# Shaping a minibinder against an AraC effector-binding domain

The surface our 65-residue minibinder covers runs from a pair of tryptophans on a short helix and a neighbouring strand, across a longer helix, to a proline-bearing strand. It belongs to an AraC effector-binding domain-containing protein from Actinomycetes.

Target: MPITEFLQKPLPALRLAARTVTVRDWSEVGEAVGAAFDHIAGIIGDTPGTLHAPVASYSWTADGLRIVVGYVYEGEACGGVEIAELPEESHALCTAHYGPVSGIAESWQALHAELEARGLRPGGPSRELYLRAESEDQHDWVTELQQPVIPAD

Starting binder: MKKYTDKELNELLFEAMAKLGDREENPENLKEAERILKEVEKAAPEEELKKFGQGYSYLRAYFGR

Computed backbone of the complex, before any changes:
């Protein structure tokens, strides 16, 4: 898989207006994430500028894939929108995925292969930052993939 | 010859990832996650496993495969 660049950097702590979902089948992820964003937007989206910096964070738990979906947010919890805090991470390997998210699995595979080649392994919840997500057909989407890493030993 | 259906592969990969995610509370789960990964890789070619996205690639990268 051709991938252009990988950048190692820390990840900031994030405070999110969030909804958490858990899925047990990979095929459920897209609809679950989309529905969660729509739910949050329906509750807080009337205030201009509130819906910015959309993020999904992925953790694997005994119950399945736990996904924290949210927008960076300074307000208080309300209705069915909770406050979730993602911790800072000292080291992550990051790359950009261009275009539709239907191809995002290949970018994750390239990212995980690159961290192996660098003597690293994944060491925490991954994040997708949807840096640009304006078109419905997703041709102009830009998603940053972020994998916290630790040394391989 | 495919030993597992796609649904079964999904379940095995989710189980392996869950065990890896729980390794601090149940340290023996690390070996079980690796065992499951090896079983899945023996049962299906890499091209078939790629459709499971991070569920496969995270495990492979963690164990250095």
């Amino acid at each position: 898989m051709p991938i252009t660049e990988f950048l190692q950097k820390p990840l900031p702590a994030l405070r999110l207006a969030a909804r958490t979902v858990t899925v047990r089948d990979w095929s459920e992820v897209g609809e679950a994430v989309g529905a969660a964003f729509d739910h949050i937007a329906g509750i807080i989206g009337d205030t201009p500028g509130t819906l910015h910096a959309p993020v999904a964070s992925y953790s694997w738990t005994a119950d399945g894939l736990r996904i924290v979906v949210g927008y960076v947010y300074e307000g208080e919890a309300c209705g069915g929108v909770e406050i979730a805090e993602l911790p800072e991470e000292s080291h992550a390997l990051c790359t950009a995925h261009y275009g539709p998210v239907s191809g995002i699995a290949e970018s994750w595979q390239a990212l995980h292969a690159e961290l192996e080649a660098r003597g690293l392994r994944p060491g925490g919840p991954s994040r997708e930052l949807y840096l640009r997500a304006e078109s419905e057909d997703q041709h102009d989407w830009v998603t940053e993939l972020q994998q916290p890493v630790i040394p391989a030993d | 010859m495919k030993k597992y259906t796609d649904k079964e592969l999904n379940e095995l990969l989710f189980e392996a990832m869950a065990k890896l995610g729980d390794r601090e509370e149940n340290p023996e789960n690390l070996k079980e996650a690796e065992r499951i990964l090896k079983e899945v890789e023996k049962a299906a070619p890499e091209e078939e496993l790629k459709k499971f996205g991070q569920g496969y690639s995270y495990l492979r990268a963690y164990f250095g495969r």

All structures and binding effects here are computed, not measured. Each step alters the template, the best design so far. Changed residues are the binder's, and the partners they touch are the target's.

## Step 1

We put tyrosine in place of Phe52, which grazes Trp26, and phenylalanine in place of Gln54, which lies against Trp26 and Trp108 and hydrogen-bonds to Ser126. All told, the variant is predicted to bind about the same, so the template stays. Tyr52 gains a backbone hydrogen bond to Trp26 and Phe54 reaches His112, but losses, including the Ser126 bond, may offset this.

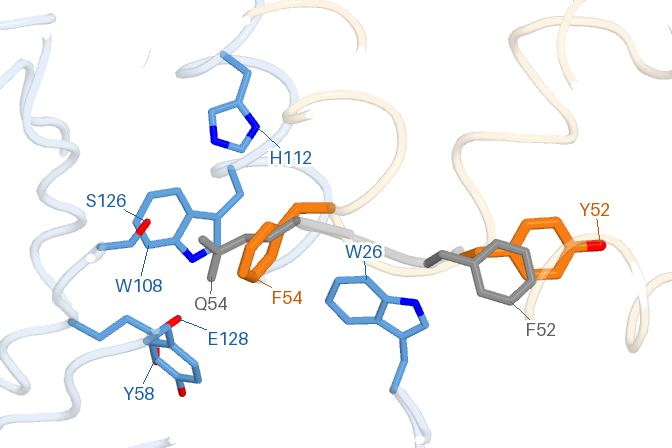
Phe54 and Tyr52 near the target's Trp26, Trp108 and His112, with old side chains gray, new ones orange and target residues blue. The close-ups each come from a single predicted structure, whose polar contacts are dashed; a bond that most other predictions lack is treated as absent in the text.

## Step 2

Methionine goes in place of Asn10, which hydrogen-bonds to the backbone of Arg24 and Trp26; tryptophan in place of Met17, which rests on Trp60; and histidine in place of Tyr58, which meets His112, Pro122 and Gln147. The computed verdict is destabilizing for binding. Trp17 finds no new partner and His58 loses Gln147, while methionine cannot make asparagine's side-chain bonds, a plausible cost.

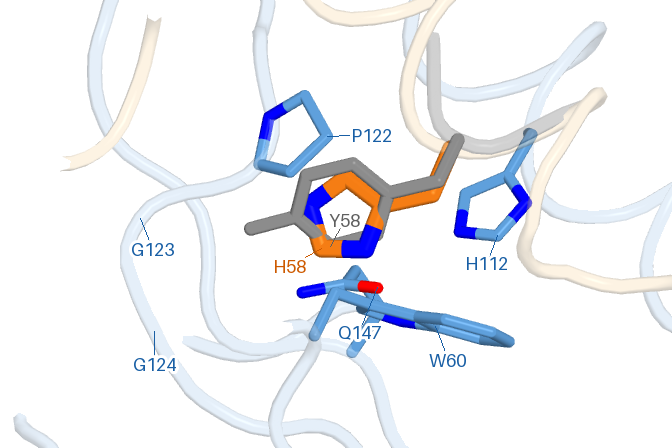
Histidine in place of Tyr58, near the target's His112, Pro122 and Gln147.

## Step 3

We try histidine in place of Lys50, which contacts Gln109; valine in place of Lys51, which has no steady partner; and tryptophan in place of Ala61, which sits against His112 and Pro122 from helix 3. Relative to the template, this is predicted to be a far poorer binder. No reliable complex emerges, perhaps because an indole overfills the alanine's space.

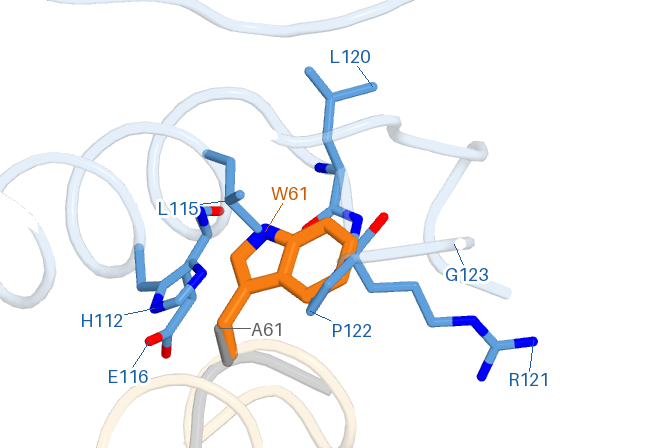
Tryptophan in place of Ala61, overlaid on the earlier pose, near the target's His112 and Pro122.

## Step 4

Tryptophan in place of Ala61 returns, now with leucine in place of the unengaged Lys51 and tyrosine in place of Phe52, beside Trp26. Basically, this pushes predicted binding sharply downward. The placement is again uncertain. Trp61 is the common suspect, though both variants also replace Lys51.

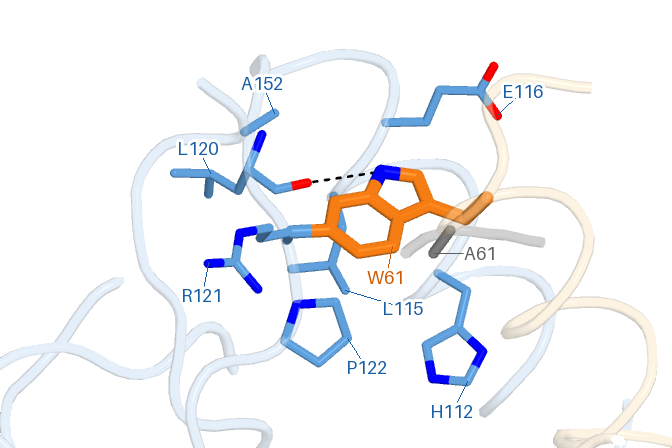
Tryptophan in place of Ala61, among the target's His112, Leu115 and Pro122.

## Step 5

Lysine goes in place of Arg60, which skims Gln109, Ala113 and Glu116, and leucine in place of Ala61, over His112 and Pro122. Carrying these, the binder is expected to attach far less firmly. It has no dependable pose. Since lysine keeps the charge, I suspect leucine's bulk.

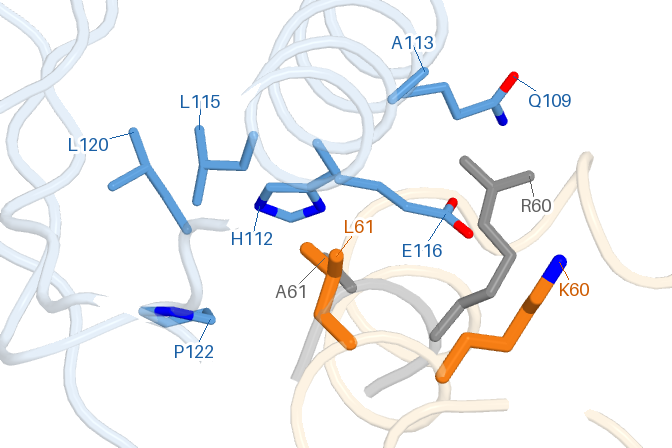
Leu61 and Lys60 near the target's His112, Glu116 and Pro122.

## Step 6

We put valine in place of Gly53, which brushes Ala105 and Gln109; tryptophan in place of Tyr58, against His112 and Pro122; and phenylalanine in place of Arg60, near Glu116. With these in the binder, predicted affinity falls steeply. The model cannot settle on a complex, so contacts cannot tell us which change is responsible.

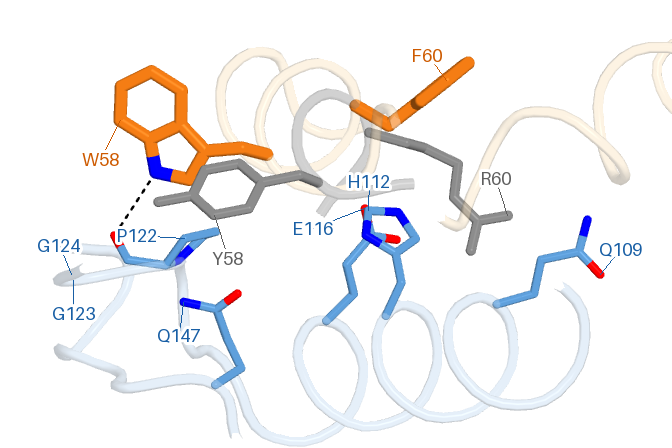
Trp58 and Phe60 near the target's His112, Glu116 and Pro122.

## Step 7

Valine goes in place of Ala18, which touches Ala62; methionine in place of Ala61, on His112 and Pro122; and lysine in place of Arg65, just reaching Glu116. All told, the variant is predicted to bind more weakly. Val18 adds Trp60 and Met61 adds Leu115, but Lys65 has no steady partner and the binder's Asn10 loses its bond to Trp26. Accommodating methionine may shift the binder.

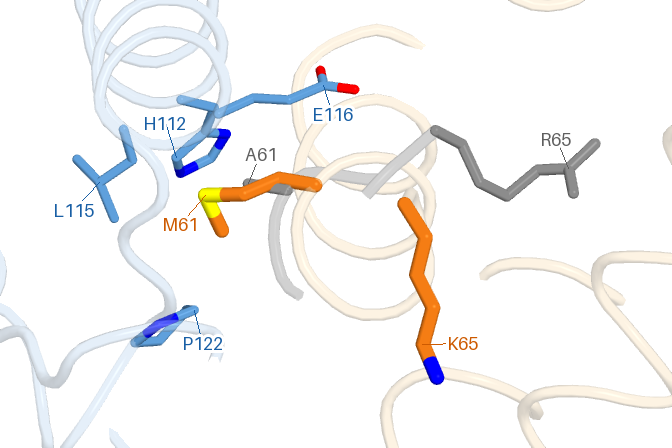
Met61 and Lys65 near the target's Leu115, Glu116 and Pro122.

## Step 8

We try serine in place of both Asn10, bonded to the Arg24 and Trp26 backbone, and Ala61, against His112 and Pro122. The modelled effect on binding is destabilizing. Ser61 trades Pro122 for Glu116, with a backbone hydrogen bond, while Ser10 hardly reaches the target. The lost asparagine bonds seem the likelier cost.

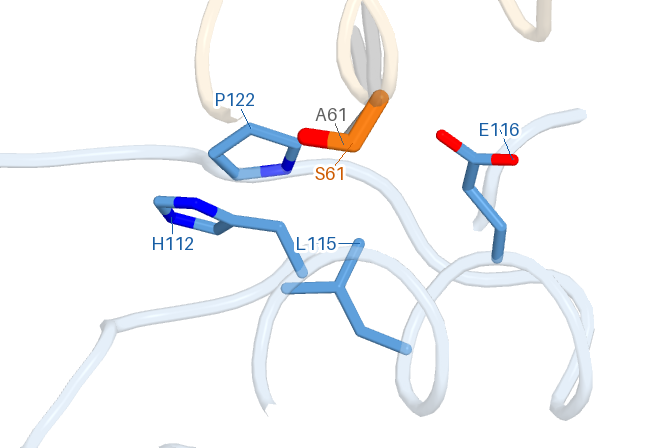
Serine in place of Ala61, near the target's His112 and Glu116.

## Step 9

Phenylalanine goes in place of Tyr58, on His112, Pro122 and Gln147, and tyrosine in place of Arg65, at the edge of Glu116. Against the template, this makes a poorer predicted binder. Both keep their partners, so the contacts don't explain it; the missing hydroxyl or positive charge might.

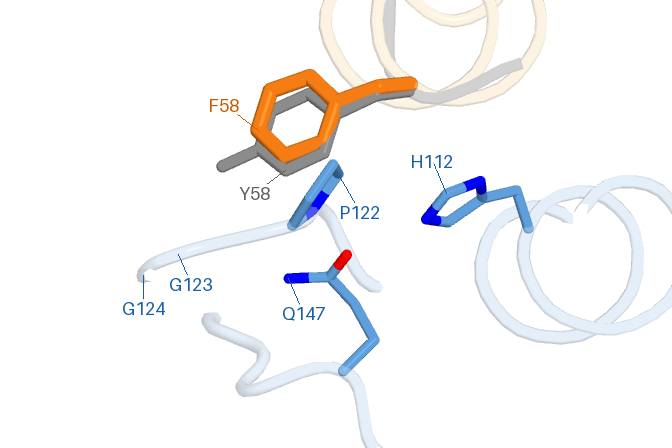
Phenylalanine in place of Tyr58, near the target's His112, Pro122 and Gln147.

## Step 10

We put tyrosine in place of Phe52, lightly touching Trp26, and glutamate in place of Gly53, near Ala105 and Gln109. This pushes predicted binding upward, and the variant becomes the template. Tyr52 has no steady contact, but Glu53 lies against Trp26 and makes a backbone hydrogen bond to Gln109. Replacing flexible glycine may also steady the loop.

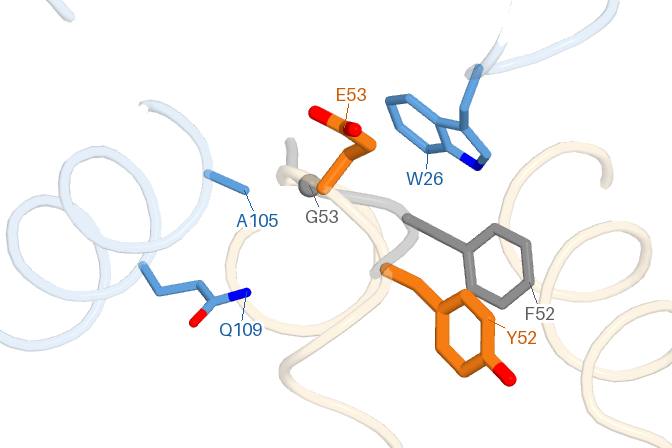
Glu53 and Tyr52 near the target's Trp26, Ala105 and Gln109.

## Step 11

Lysine goes in place of Ala18, now only brushing Trp60, Thr61 and Ala62; leucine in place of Lys50, with its backbone bond to Gln109; and phenylalanine in place of Gln54, against Trp108 and His112. So equipped, the binder is expected to attach more firmly, and all three carry forward. Lys18 stretches over the target's Trp60, Ala62 and Gly64, Leu50 keeps the bond, and Phe54 meets Trp108. Added nonpolar packing probably helps, though no single change can claim the gain.

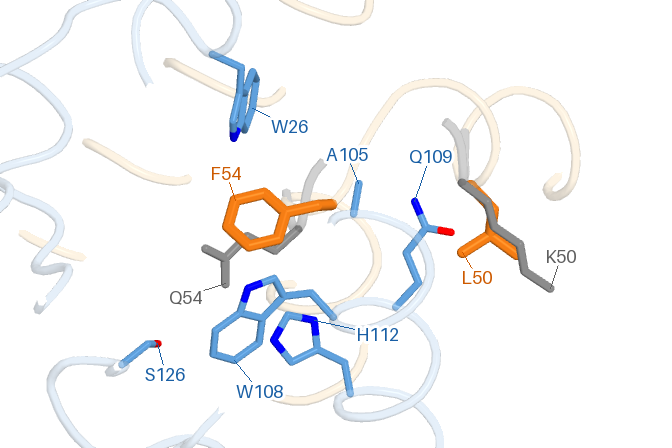
Phe54 and Leu50 near the target's Trp26, Trp108 and Gln109.

## Step 12

We try leucine in place of Phe54, on Trp108; phenylalanine in place of Tyr58, on His112 and Pro122; and glutamate in place of Arg65, now salt-bridged to Glu116. With these changes, computed affinity drops a long way. Leu54 still reaches Trp108 and adds Trp26, but Phe58 lacks the backbone bond to His112, and Glu65 swaps the salt bridge for likely repulsion.

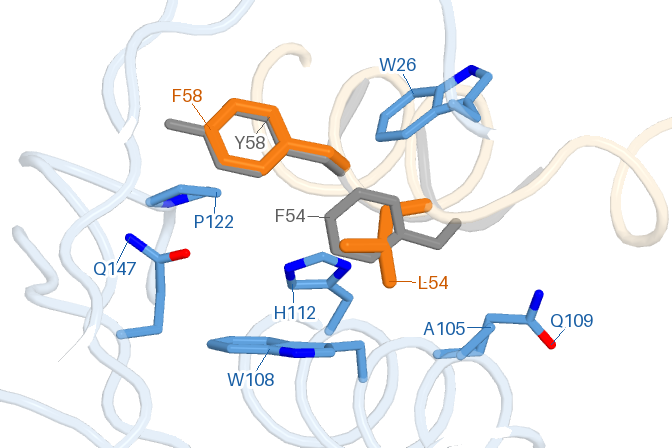
Leu54 and Phe58 near the target's Trp26, Trp108, His112 and Pro122.

## Step 13

Lysine goes in place of Glu48 and serine in place of Gly64, neither of which has a steady partner, along with serine in place of Ala61, now against Glu116 and Pro122. All told, the variant is predicted to bind more strongly and becomes the template. Lys48 stays clear of the target, both serines meet Glu116, Ser61 also touches His112 and Pro122, and the binder's Phe54 gains a backbone bond to Trp60. Small polar side chains seem to suit this close-fitting, charged edge.

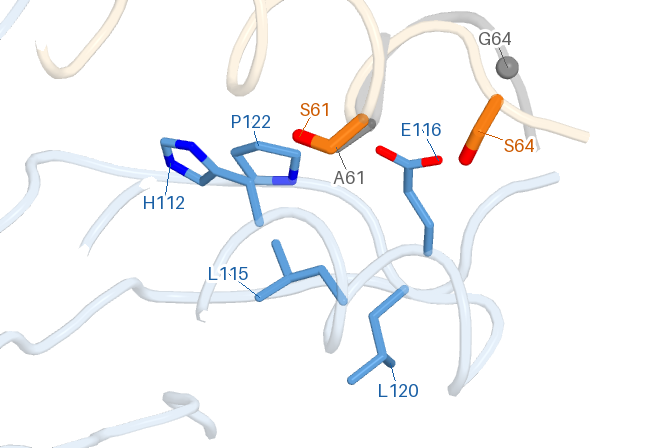
Ser61 and Ser64 near the target's His112, Glu116 and Pro122.

## Step 14

We put valine in place of Lys18, over Trp60, Ala62 and Gly64; phenylalanine in place of Glu53, now touching Trp26 and Trp108; and proline in place of Phe54, nestled among the target's Tyr58, Trp60, Trp108 and Ser126. The prediction is strongly destabilizing. Val18 loses Gly64, Phe53 disengages and Pro54 touches only Trp26. Emptying that aromatic pocket is probably expensive.

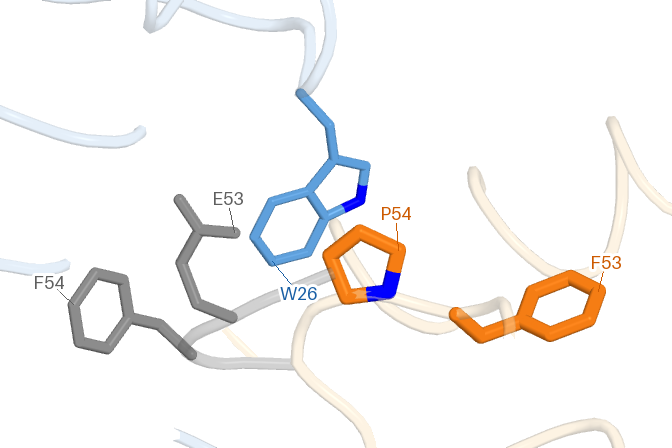
Pro54 and Phe53 near the target's Trp26, with the old binder overlaid on the new pose.

## Step 15

Alanine goes in place of Gly21, which grazes Trp60; phenylalanine in place of Leu50, against Gln109; and glutamate in place of Tyr52, now resting on Trp26. Relative to the template, the modelled binder is much poorer. Ala21 meets Trp60 and Thr61, and Phe50 keeps only the backbone bond to Gln109. The binder's Glu52, Leu13 and Glu53 all lose their hold on Trp26, which may explain the fall.

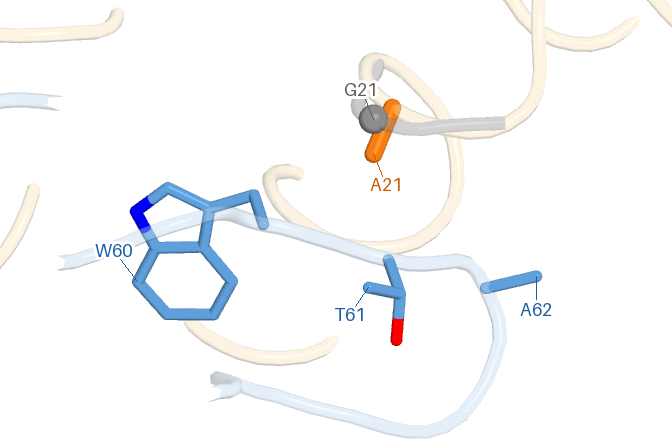
Alanine in place of Gly21, near the target's Trp60, Thr61 and Ala62.

## Step 16

We try valine in place of Phe14, which spans Arg24, Asp25, Trp26, Trp60 and Gly64; histidine in place of Tyr52, on Trp26; and tryptophan in place of Arg60, now salt-bridged to Glu116. Predicted binding goes sharply downward. No trustworthy pose remains. Valine is presumably too short to cover that patch, and tryptophan cannot pair charges.

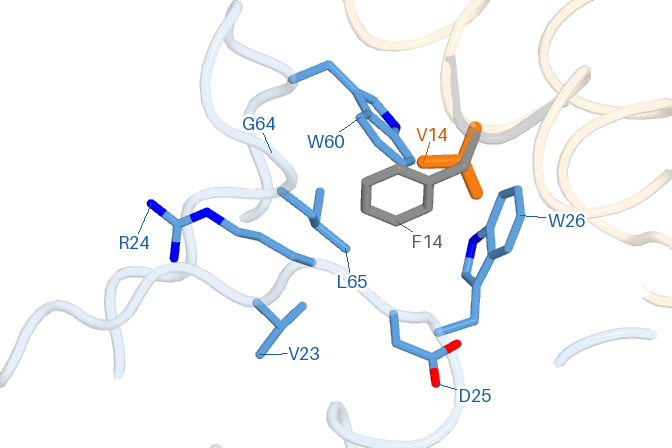
Valine in place of Phe14, overlaid on the earlier pose, near the target's Trp26 and Trp60.

## Step 17

Serine goes in place of Asp22, against the target's Ala62; phenylalanine in place of Tyr52, on Trp26; and proline in place of Tyr62, which lies on Arg121 and Pro122. Carrying these, the binder is expected to attach much less firmly. Its position is unresolved, plausibly because proline removes a ring and disrupts helix 3.

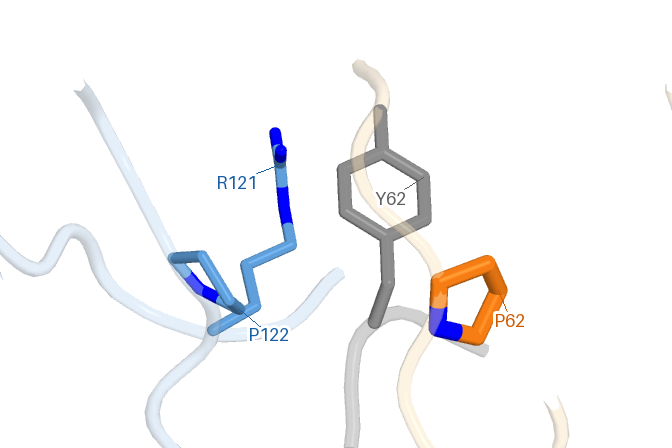
Proline in place of Tyr62, near the target's Arg121 and Pro122.

## Step 18

We put glutamine in place of Arg60, the partner of Glu116, and aspartate in place of Tyr62, which covers Arg121 and Pro122. With these in the binder, predicted affinity plunges. There is no credible complex to inspect, but losing both a salt bridge and aromatic packing could account for it.

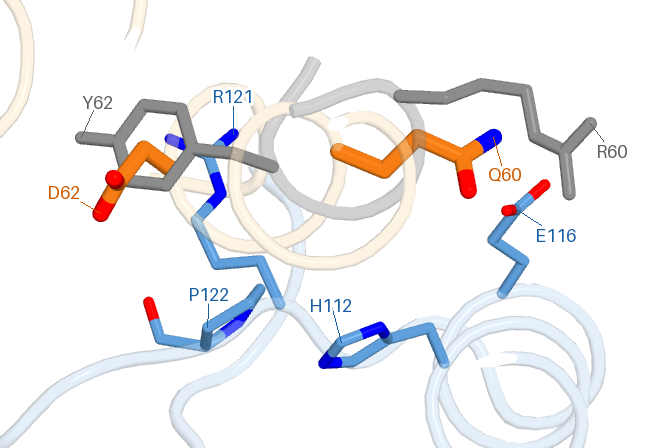
Gln60 and Asp62, overlaid on the earlier pose, near the target's Glu116, Arg121 and Pro122.

## What this target wants

The best design comes from step 13. It has a confidently modelled interface and is predicted to bind far better than the start, carrying Lys18, Lys48, Leu50, Tyr52, Glu53, Phe54, Ser61 and Ser64 as its changes.

Final binder: MKKYTDKELNELLFEAMKKLGDREENPENLKEAERILKEVEKAAPEEKLLKYEFGYSYLRSYFSR

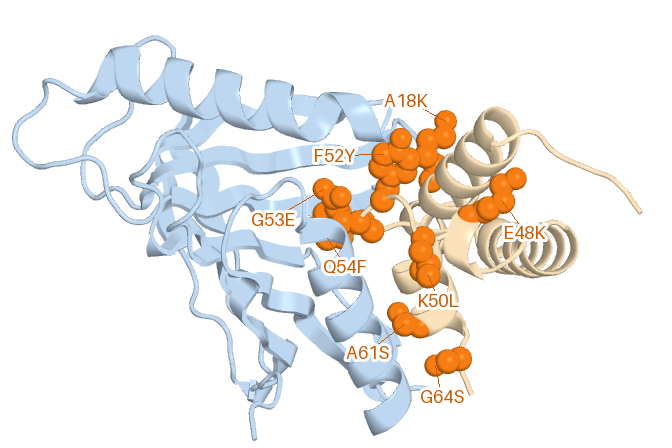
The final complex, target pale blue and binder pale orange, with changed side chains as orange spheres.

No change was tested alone, so these preferences are inferred. Around the target's Trp26, Trp60 and Trp108, the predictions favor the binder's aromatic Phe14, Tyr52 and Phe54, supported by Leu13, Met17 and the long Lys18, with Glu53 in the loop.

Along helix 3, they favor Ser57 hydrogen-bonding to the target's His112, tyrosines at 58 and 62 over its Pro122, and Arg60 facing its Glu116. Binder position 61 seems to need a small side chain, alanine or serine. The predictions argue against bulk there, an acid at 65, proline at 54 or 62, and stripping away the aromatic rings.